# Side-chain edits in a minibinder against a histone-like bacterial DNA-binding protein

The target is a histone-like bacterial DNA-binding protein.

Target sequence: MRKPELAAAIAEKTDLTRDQANRVLNAMLEEITSALNRKDSVTLVGFGTFVQRHRGARTGKNPQTGQPVKIRASNTVAFKPGKSLRDAVN

Starting binder sequence: SNALDLFPKIMLALFQSDGKGGKPSKKERKKNFKLGKDFMKNFFKEIKDRLREARKANGEDDDDDDDDLFDISEAEMDKIVAGMQKIAEAQQ

Predicted starting complex, target first:
């Protein structure tokens, strides 16, 4: 499903037109990506939180050879389900 | 305080029966699960793509940007979508 199909899915299940659904979808995506670009977290109420995870550079081990392997620093984005979502799954 | 406040309403709508009332049938629940899974997979992908584009536009020279962005397994996606479906069905 591509981005235009996301807007269509929203419009099909709501009273919104495709154009209105596309504007809402874009606004949601912009809010999320803008916050993440600022290195902030962003919370979707009732759903969960997109967070930043920083892992410093370190030395690990190749499990096959036992030899040292350099693992570079990274700043990943993760999704943490909120309590309501966690409770629903369990 | 913005467009994100609409997200719970959109999620509820995605998992409702086509008649907008009553409990969805087993067939409708399976159809809605697939719709919700496809939606969430592409929603996360769009976030990832926009983050990658923003990092490129800022002149960040990261060859492995994909390793720095979330990658949600099929099993994790299934859990998320199942949870969202249960929440939506509990709220009508």
């Amino acid at each position: 499903m591509r981005k235009p199909e996301l807007a269509a899915a929203i419009a099909e299940k709501t009273d919104l037109t495709r154009d209105q659904a596309n504007r809402v979808l874009n606004a949601m995506l912009e809010e999320i990506t803008s916050a993440l670009n600022r290195k902030d977290s962003v919370t979707l109420v009732g759903f969960g939180t997109f967070v930043q995870r920083h892992r410093g550079a370190r030395t690990g081990k190749n499990p096959q050879t036992g030899q040292p392997v350099k693992i570079r620093a990274s700043n990943t984005v993760a999704f943490k389900p909120g309590k309501s979502l966690r409770d629903a799954v369990n | 305080s913005n467009a994100l406040d609409l997200f719970p309403k959109i999620m509820l709508a995605l998992f409702q029966s086509d008649g907008k009332g009553g409990k969805p049938s087993k067939k409708e629940r399976k159809k809605n699960f697939k719709l919700g899974k496809d939606f969430m997979k592409n929603f996360f992908k769009e976030i990832k793509d926009r983050l990658r584009e923003a990092r490129k536009a800022n002149g960040e020279d990261d060859d492995d940007d994909d390793d720095d962005l979330f990658d949600i397994s099929e099993a994790e996606m299934d859990k998320i979508v199942a949870g969202m479906q249960k929440i939506a069905e509990a709220q009508q």

The structures and binding effects described here, however plausible, are computed predictions rather than measurements.

## Trial 1

The starting binder, which serves as the initial reference, receives glutamine in place of Asn2, leucine in place of Ile10 and isoleucine in place of Phe70. This variant is predicted to bind about equally well. Position 2 loses its hydrogen bond to target Glu31, while both hydrophobic replacements keep their partners, suggesting some tolerance of shape. The edits are not retained.

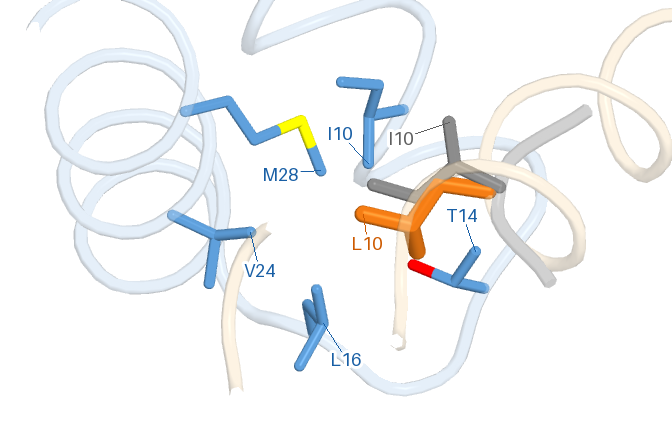
Leucine (orange) in place of Ile10 (gray), with target residues including Ile10, Val24 and Met28 in blue. Each close-up shows one of several predicted models, with close polar atoms joined by dashes; the text counts only contacts that most of the models share.

## Trial 2

Methionine in place of Leu6 and glutamate in place of Arg50 are expected to leave the strength of the complex essentially unchanged. Binder Met6 still meets target Val24. Position 50 sheds a like-charge approach to target Lys3 and hydrogen-bonds to target Thr33, but gives up target Asn26 and Leu29. These effects may cancel, and the reference stands.

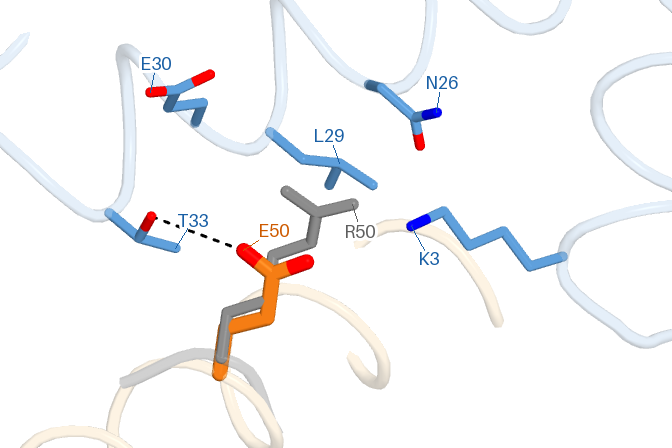
Glutamate in place of Arg50, near target Lys3, Asn26, Leu29 and Thr33.

## Trial 3

Against the reference, a variant with serine in place of Asn2, asparagine in place of Asp18 and isoleucine in place of Leu51 ties on predicted affinity. The serine preserves the hydrogen bond to target Glu31, and the salt bridge to target Lys13 becomes a hydrogen bond. The isoleucine keeps target Leu36 but loses target Thr33. These conservative edits are not carried forward.

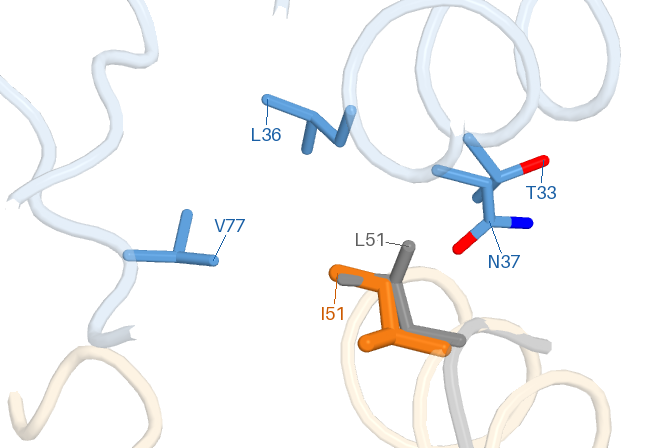
Isoleucine in place of Leu51, near target Thr33, Leu36 and Val77.

## Trial 4

With phenylalanine in place of Leu14 and leucine in place of Phe70, the binder is predicted to bind better. The new ring on its first helix reaches target Lys13 as well as target Ala9. The loop leucine keeps target Phe50 and Val77 and adds target Ala78. Broader nonpolar contact at either site could explain the gain. Both edits enter the reference.

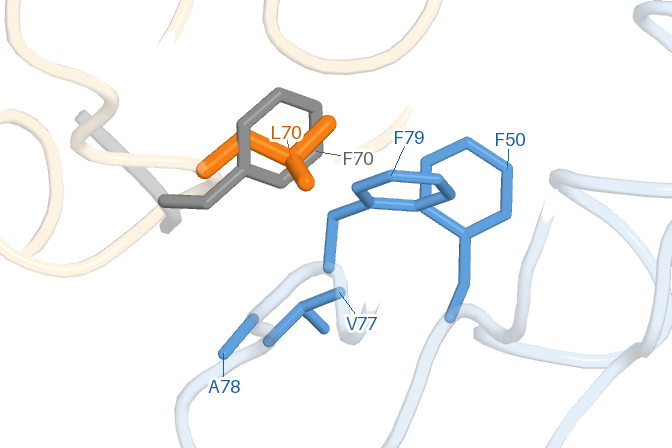
Leucine in place of Phe70, beside target Phe50, Val77, Ala78 and Phe79.

## Trial 5

Alanine in place of Ile10 and serine in place of Arg50 are expected to weaken the complex greatly. The isoleucine rests against target Ile10 and Met28, whereas alanine only grazes the former. The serine retains only target Thr33. Shortening both side chains probably leaves hydrophobic surface uncovered, and neither edit is kept.

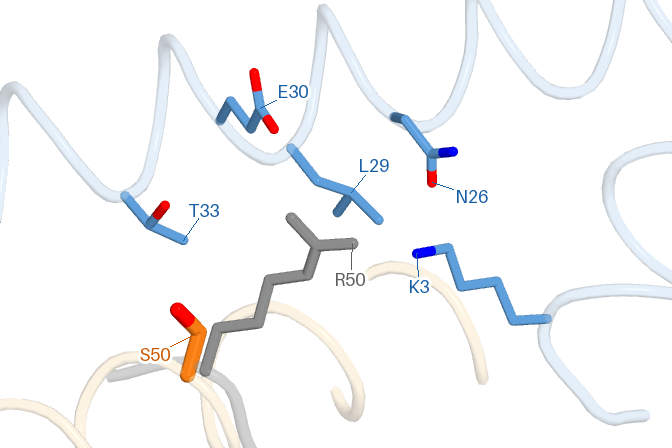
Serine in place of Arg50, near target Asn26, Leu29 and Thr33.

## Trial 6

A variant with isoleucine in place of Pro8 and glutamate in place of Phe43 loses to the reference on predicted affinity. The isoleucine gains contact with target Leu44, Val45 and Phe47. Position 43, on the second helix, abandons target Leu25, Leu29 and Ile32 for a salt bridge to target Arg2, probably a poor exchange for a ring seated among aliphatic residues.

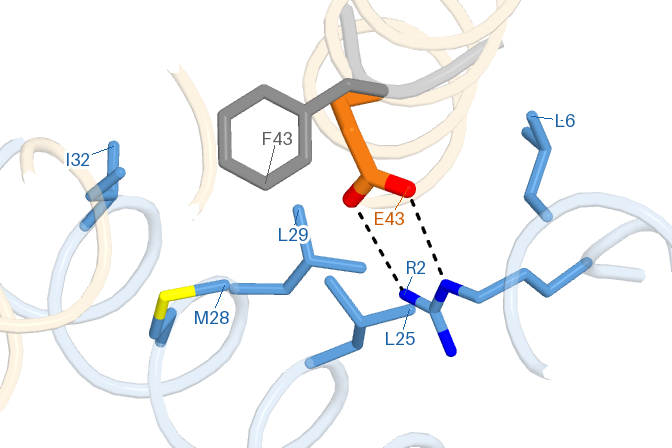
Glutamate in place of Phe43, with target Arg2, Leu25, Leu29 and Ile32.

## Trial 7

With isoleucine in place of Ala3, glutamate in place of Leu6 and tryptophan in place of Leu69, predicted binding is about the same. The isoleucine adds target Glu31 and the tryptophan adds target Thr76, while position 6 leaves target Val24. That contact appears either dispensable or compensated. The reference is unchanged.

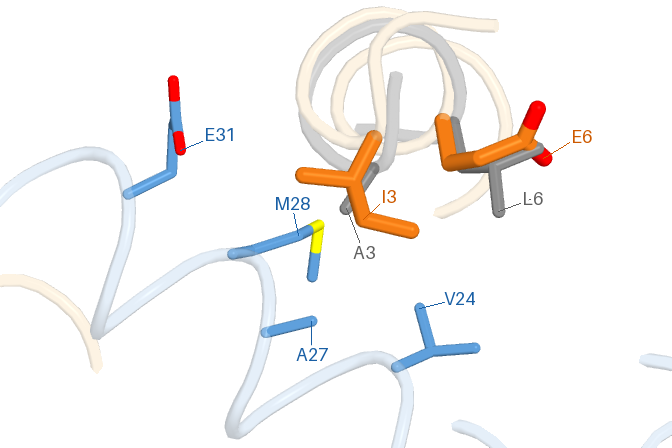
Isoleucine in place of Ala3 and glutamate in place of Leu6, near target Val24, Ala27, Met28 and Glu31.

## Trial 8

Tryptophan in place of Pro8, glutamine in place of Phe39 and leucine in place of Arg55 are expected to weaken the complex. The tryptophan gains a hydrogen bond to the target Val45 backbone, but position 55 loses one to the target Asn75 backbone. Polar glutamine keeps target Leu6 yet loses target Ile10, and may suit this nonpolar patch less well. All three edits are discarded.

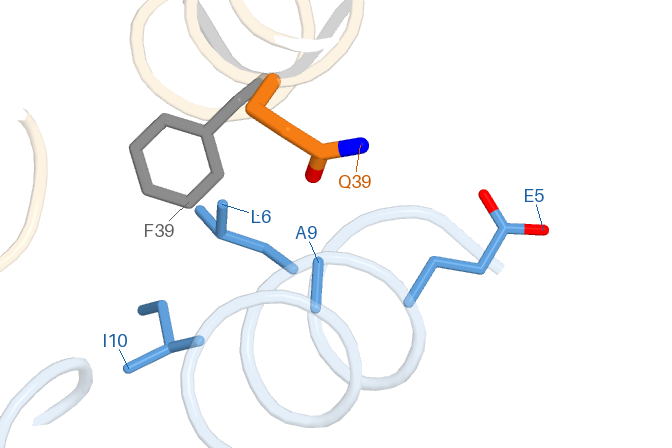
Glutamine in place of Phe39, beside target Leu6, Ala9 and Ile10.

## Trial 9

Against the reference, a variant with glutamate in place of Pro8, glutamine in place of Arg50 and arginine in place of Asn58 wins on predicted affinity. The glutamate meets target Gly46, and removing proline may steady the first helix. The glutamine keeps target Thr33 without placing positive charge near target Lys3. Position 58 makes no lasting contact in either form. The contributions cannot be separated, and all three edits join the reference.

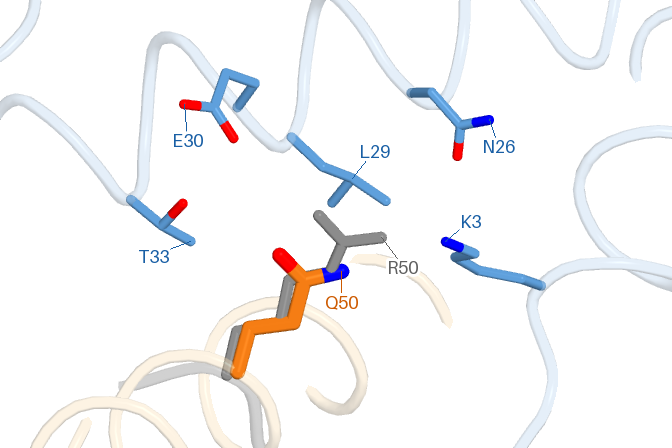
Glutamine in place of Arg50, near target Lys3, Leu29 and Thr33.

## Trial 10

With glutamate in place of Lys79 and methionine in place of Ile80, the binder is predicted to bind worse. The glutamate settles against target Val89. The methionine keeps target Phe79 and Leu85 but loses target Phe47, and binder Met84 parts from target Leu85. The third helix appears less well seated, and the reference stands.

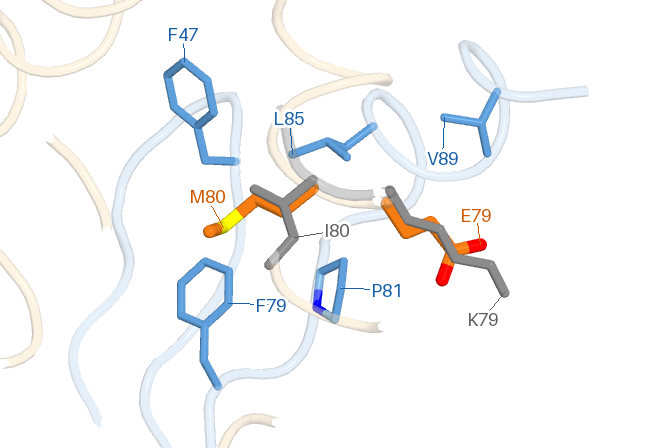
Methionine in place of Ile80 and glutamate in place of Lys79, near target Phe47, Phe79, Leu85 and Val89.

## Trial 11

Phenylalanine in place of Arg55 and glutamate in place of Asp64 are expected to weaken the complex. The arginine only brushes target Asn75, whereas the ring lies against target Val77. Position 64 has no persistent partner before or after. Hydrogen bonds are both gained and lost elsewhere, so the contacts offer no clear explanation. Neither edit is retained.

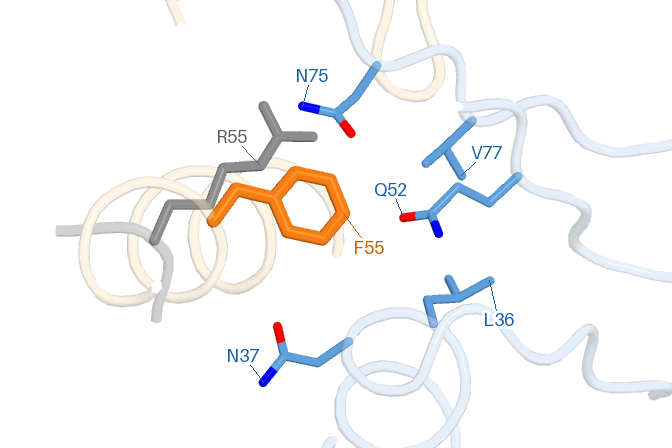
Phenylalanine in place of Arg55, near target Asn37, Asn75 and Val77.

## Trial 12

A variant with serine in place of Asp62 and methionine in place of Ile80 falls behind the reference on predicted affinity. The serine gains a hydrogen bond to target Arg72, but position 80 again loses target Phe47, and binder Met84 again loses target Leu85. The recurrence with a different companion edit points toward binder Met80, without isolating it.

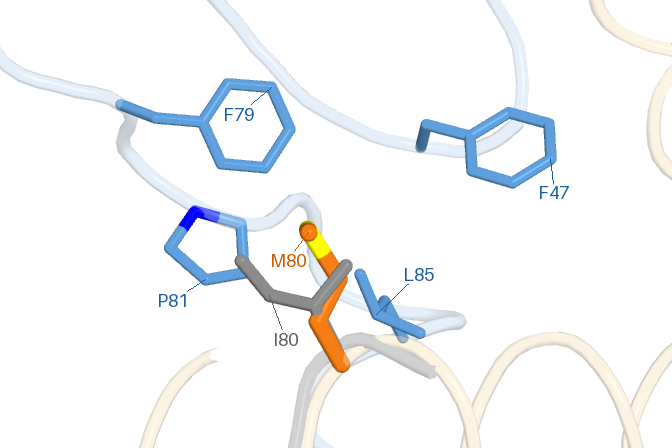
Methionine in place of Ile80, among target Phe47, Phe79, Pro81 and Leu85.

## Trial 13

With methionine in place of Leu6, leucine in place of Asp61 and lysine in place of Asp71, predicted binding is worse. The methionine preserves contact with target Val24, and the two loop positions still make little or no contact. Binder Leu51 loses target Val77, while binder Asp68 gains a salt bridge to target Arg55. These mixed changes leave the decline unexplained, and the edits are dropped.

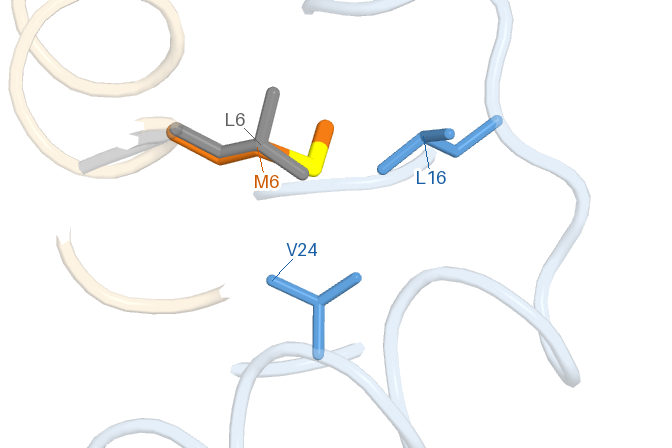
Methionine in place of Leu6, beside target Leu16 and Val24.

## Trial 14

Methionine in place of Phe7, isoleucine in place of Glu8 and valine in place of Ile47 are expected to weaken the complex severely. Position 7 exchanges target Phe47 for target Ile32, and the shorter valine no longer reaches target Phe50. The new isoleucine meets target Leu44, Val45 and Phe47, but apparently cannot make up for the disturbed core. The reference remains.

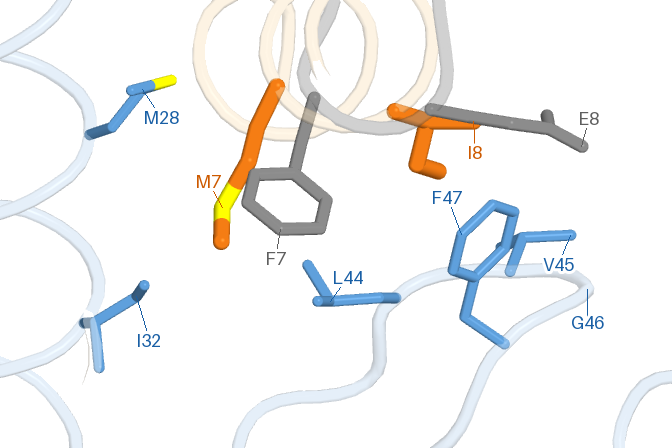
Methionine in place of Phe7 and isoleucine in place of Glu8, near target Met28, Leu44 and Phe47.

## Trial 15

Against the reference, a variant with leucine in place of Ser1, serine in place of Leu4 and valine in place of Phe14 loses heavily on predicted affinity. Position 1 forfeits its hydrogen bond to target Glu31. Position 4 gains one to the target Val45 backbone but loses target Met28, Glu31 and Ile32, and the valine scarcely reaches target Lys13. The first helix probably loses its hold at both ends.

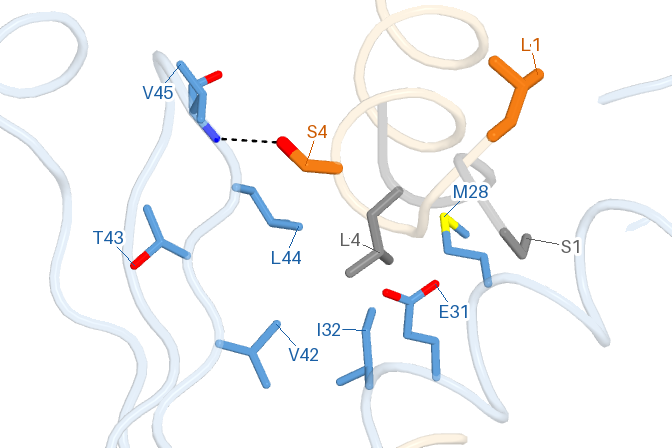
Serine in place of Leu4 and leucine in place of Ser1, near target Met28, Glu31, Ile32 and Leu44.

## Trial 16

With glutamate in place of Asn32, isoleucine in place of Lys79 and methionine in place of Lys86, the binder is predicted to bind less well. Position 32 loses a marginal contact with target Lys13, while the isoleucine engages target Val89. Methionine still touches target Ala88 but cannot donate lysine's hydrogen bond to its backbone. Binder Asp18 also loses its salt bridge, so polar losses may be responsible. The edits are set aside.

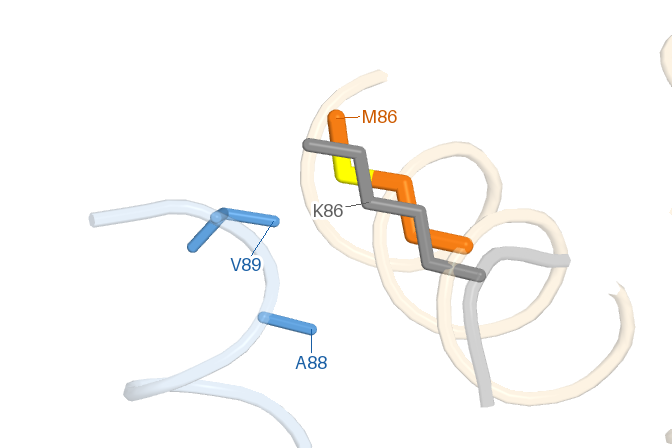
Methionine in place of Lys86, beside target Ala88 and Val89.

## Trial 17

Phenylalanine in place of Ala3, isoleucine in place of Gln50 and valine in place of Leu70 are expected to weaken the complex substantially. Although the isoleucine adds target Leu29, binder positions 3 and 4 both lose target Met28, perhaps because the ring displaces the helix. The valine loses target Phe50 and Ala78, and the backbone pairing with target Val77 shifts to binder Leu69. The reference is kept.

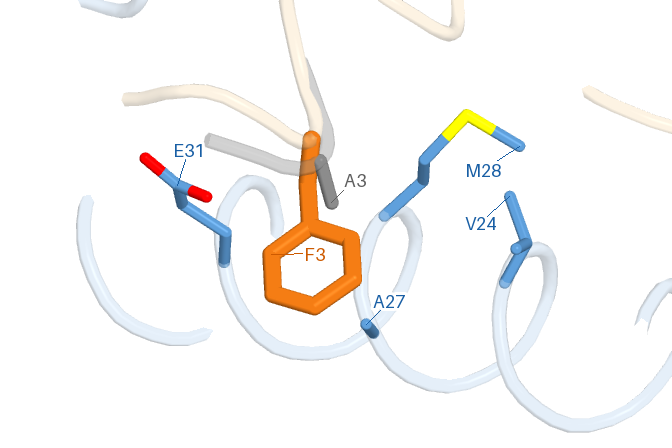
Phenylalanine in place of Ala3, near target Ala27, Met28 and Glu31.

## Trial 18

A variant with leucine in place of Ala3 and tyrosine in place of Phe14 falls far below the reference on predicted affinity. Position 3 trades target Ala27 for target Glu31, which binder Ser1 and Leu4 both lose. The tyrosine keeps target Lys13 but leaves target Ala9. Because isoleucine is tolerated at position 3 in trial 7, bulk alone is an insufficient explanation; leucine's shape or the added hydroxyl may matter.

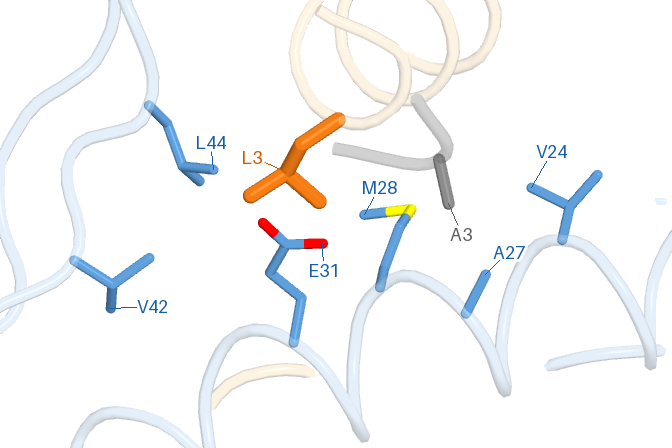
Leucine in place of Ala3, near target Ala27, Met28, Glu31 and Leu44.

## Trial 19

With leucine in place of both Ile80 and Met84, predicted binding is worse. Position 84 keeps its partners, whereas position 80 exchanges target Phe47 for target Pro81. Methionine at position 80 loses the same ring, suggesting that isoleucine's branching fits this site particularly well. Neither edit is adopted.

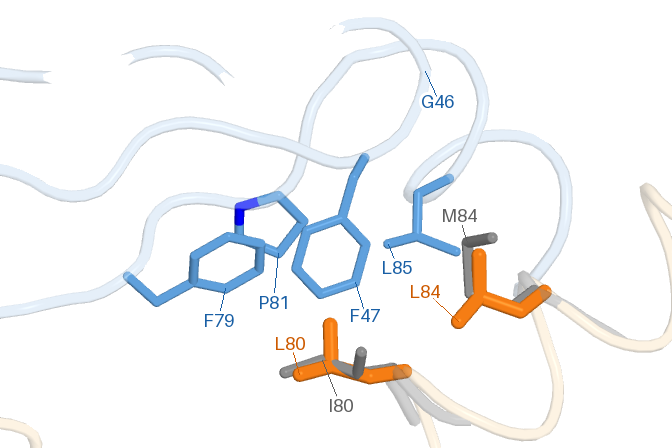
Leucine in place of Ile80 and Met84, near target Phe47, Phe79, Pro81 and Leu85.

## The best design and the target's preferences

The design with the best predicted binding is the reference established in trial 9. It carries Phe14 and Leu70 from trial 4, together with Glu8, Gln50 and Arg58.

Final binder sequence: SNALDLFEKIMLAFFQSDGKGGKPSKKERKKNFKLGKDFMKNFFKEIKDQLREARKARGEDDDDDDDDLLDISEAEMDKIVAGMQKIAEAQQ

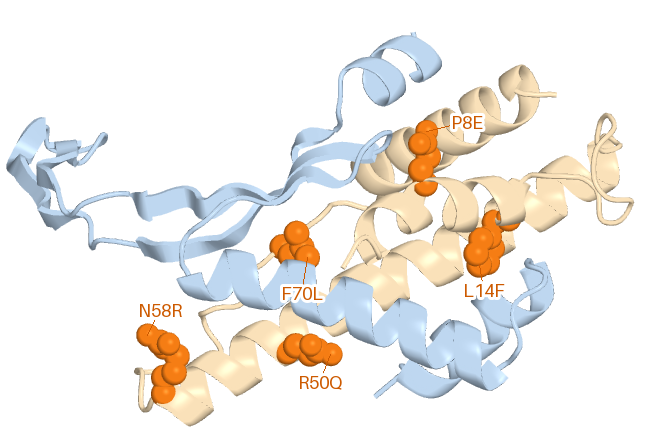
The final complex, with the target in pale blue, the binder in pale orange and side chains that differ from the start as orange spheres.

The predictions favor a broad, closely fitted hydrophobic surface, although every trial combines edits and preferences at single positions remain inferences. On the binder's first helix, Leu4, Phe7 and Ile10 supply large nonpolar side chains around target Met28, and binder Phe14 spans target Ala9 and Lys13. On its second helix, aromatic Phe39 and Phe43 and aliphatic Ile47 cover target Leu6, Leu25, Leu29, Ile32 and Phe50. Binder Met40 and Phe44 also meet target phenylalanines but are untested. Binder position 70 is well served by a leucine that reaches target Phe50 while its backbone pairs with target Val77, and position 80 by an isoleucine that reaches target Phe47.

Around this core, the predictions favor a binder with glutamate at position 8 and neutral glutamine at position 50, retaining the polar contacts of its Ser1, Asp18 and Lys86. Alanine is the safest choice at position 3, while positions 2 and 6 appear more permissive. The predictions disfavor truncating core side chains or making them polar, even when the variant gains hydrogen bonds or other contacts at the periphery.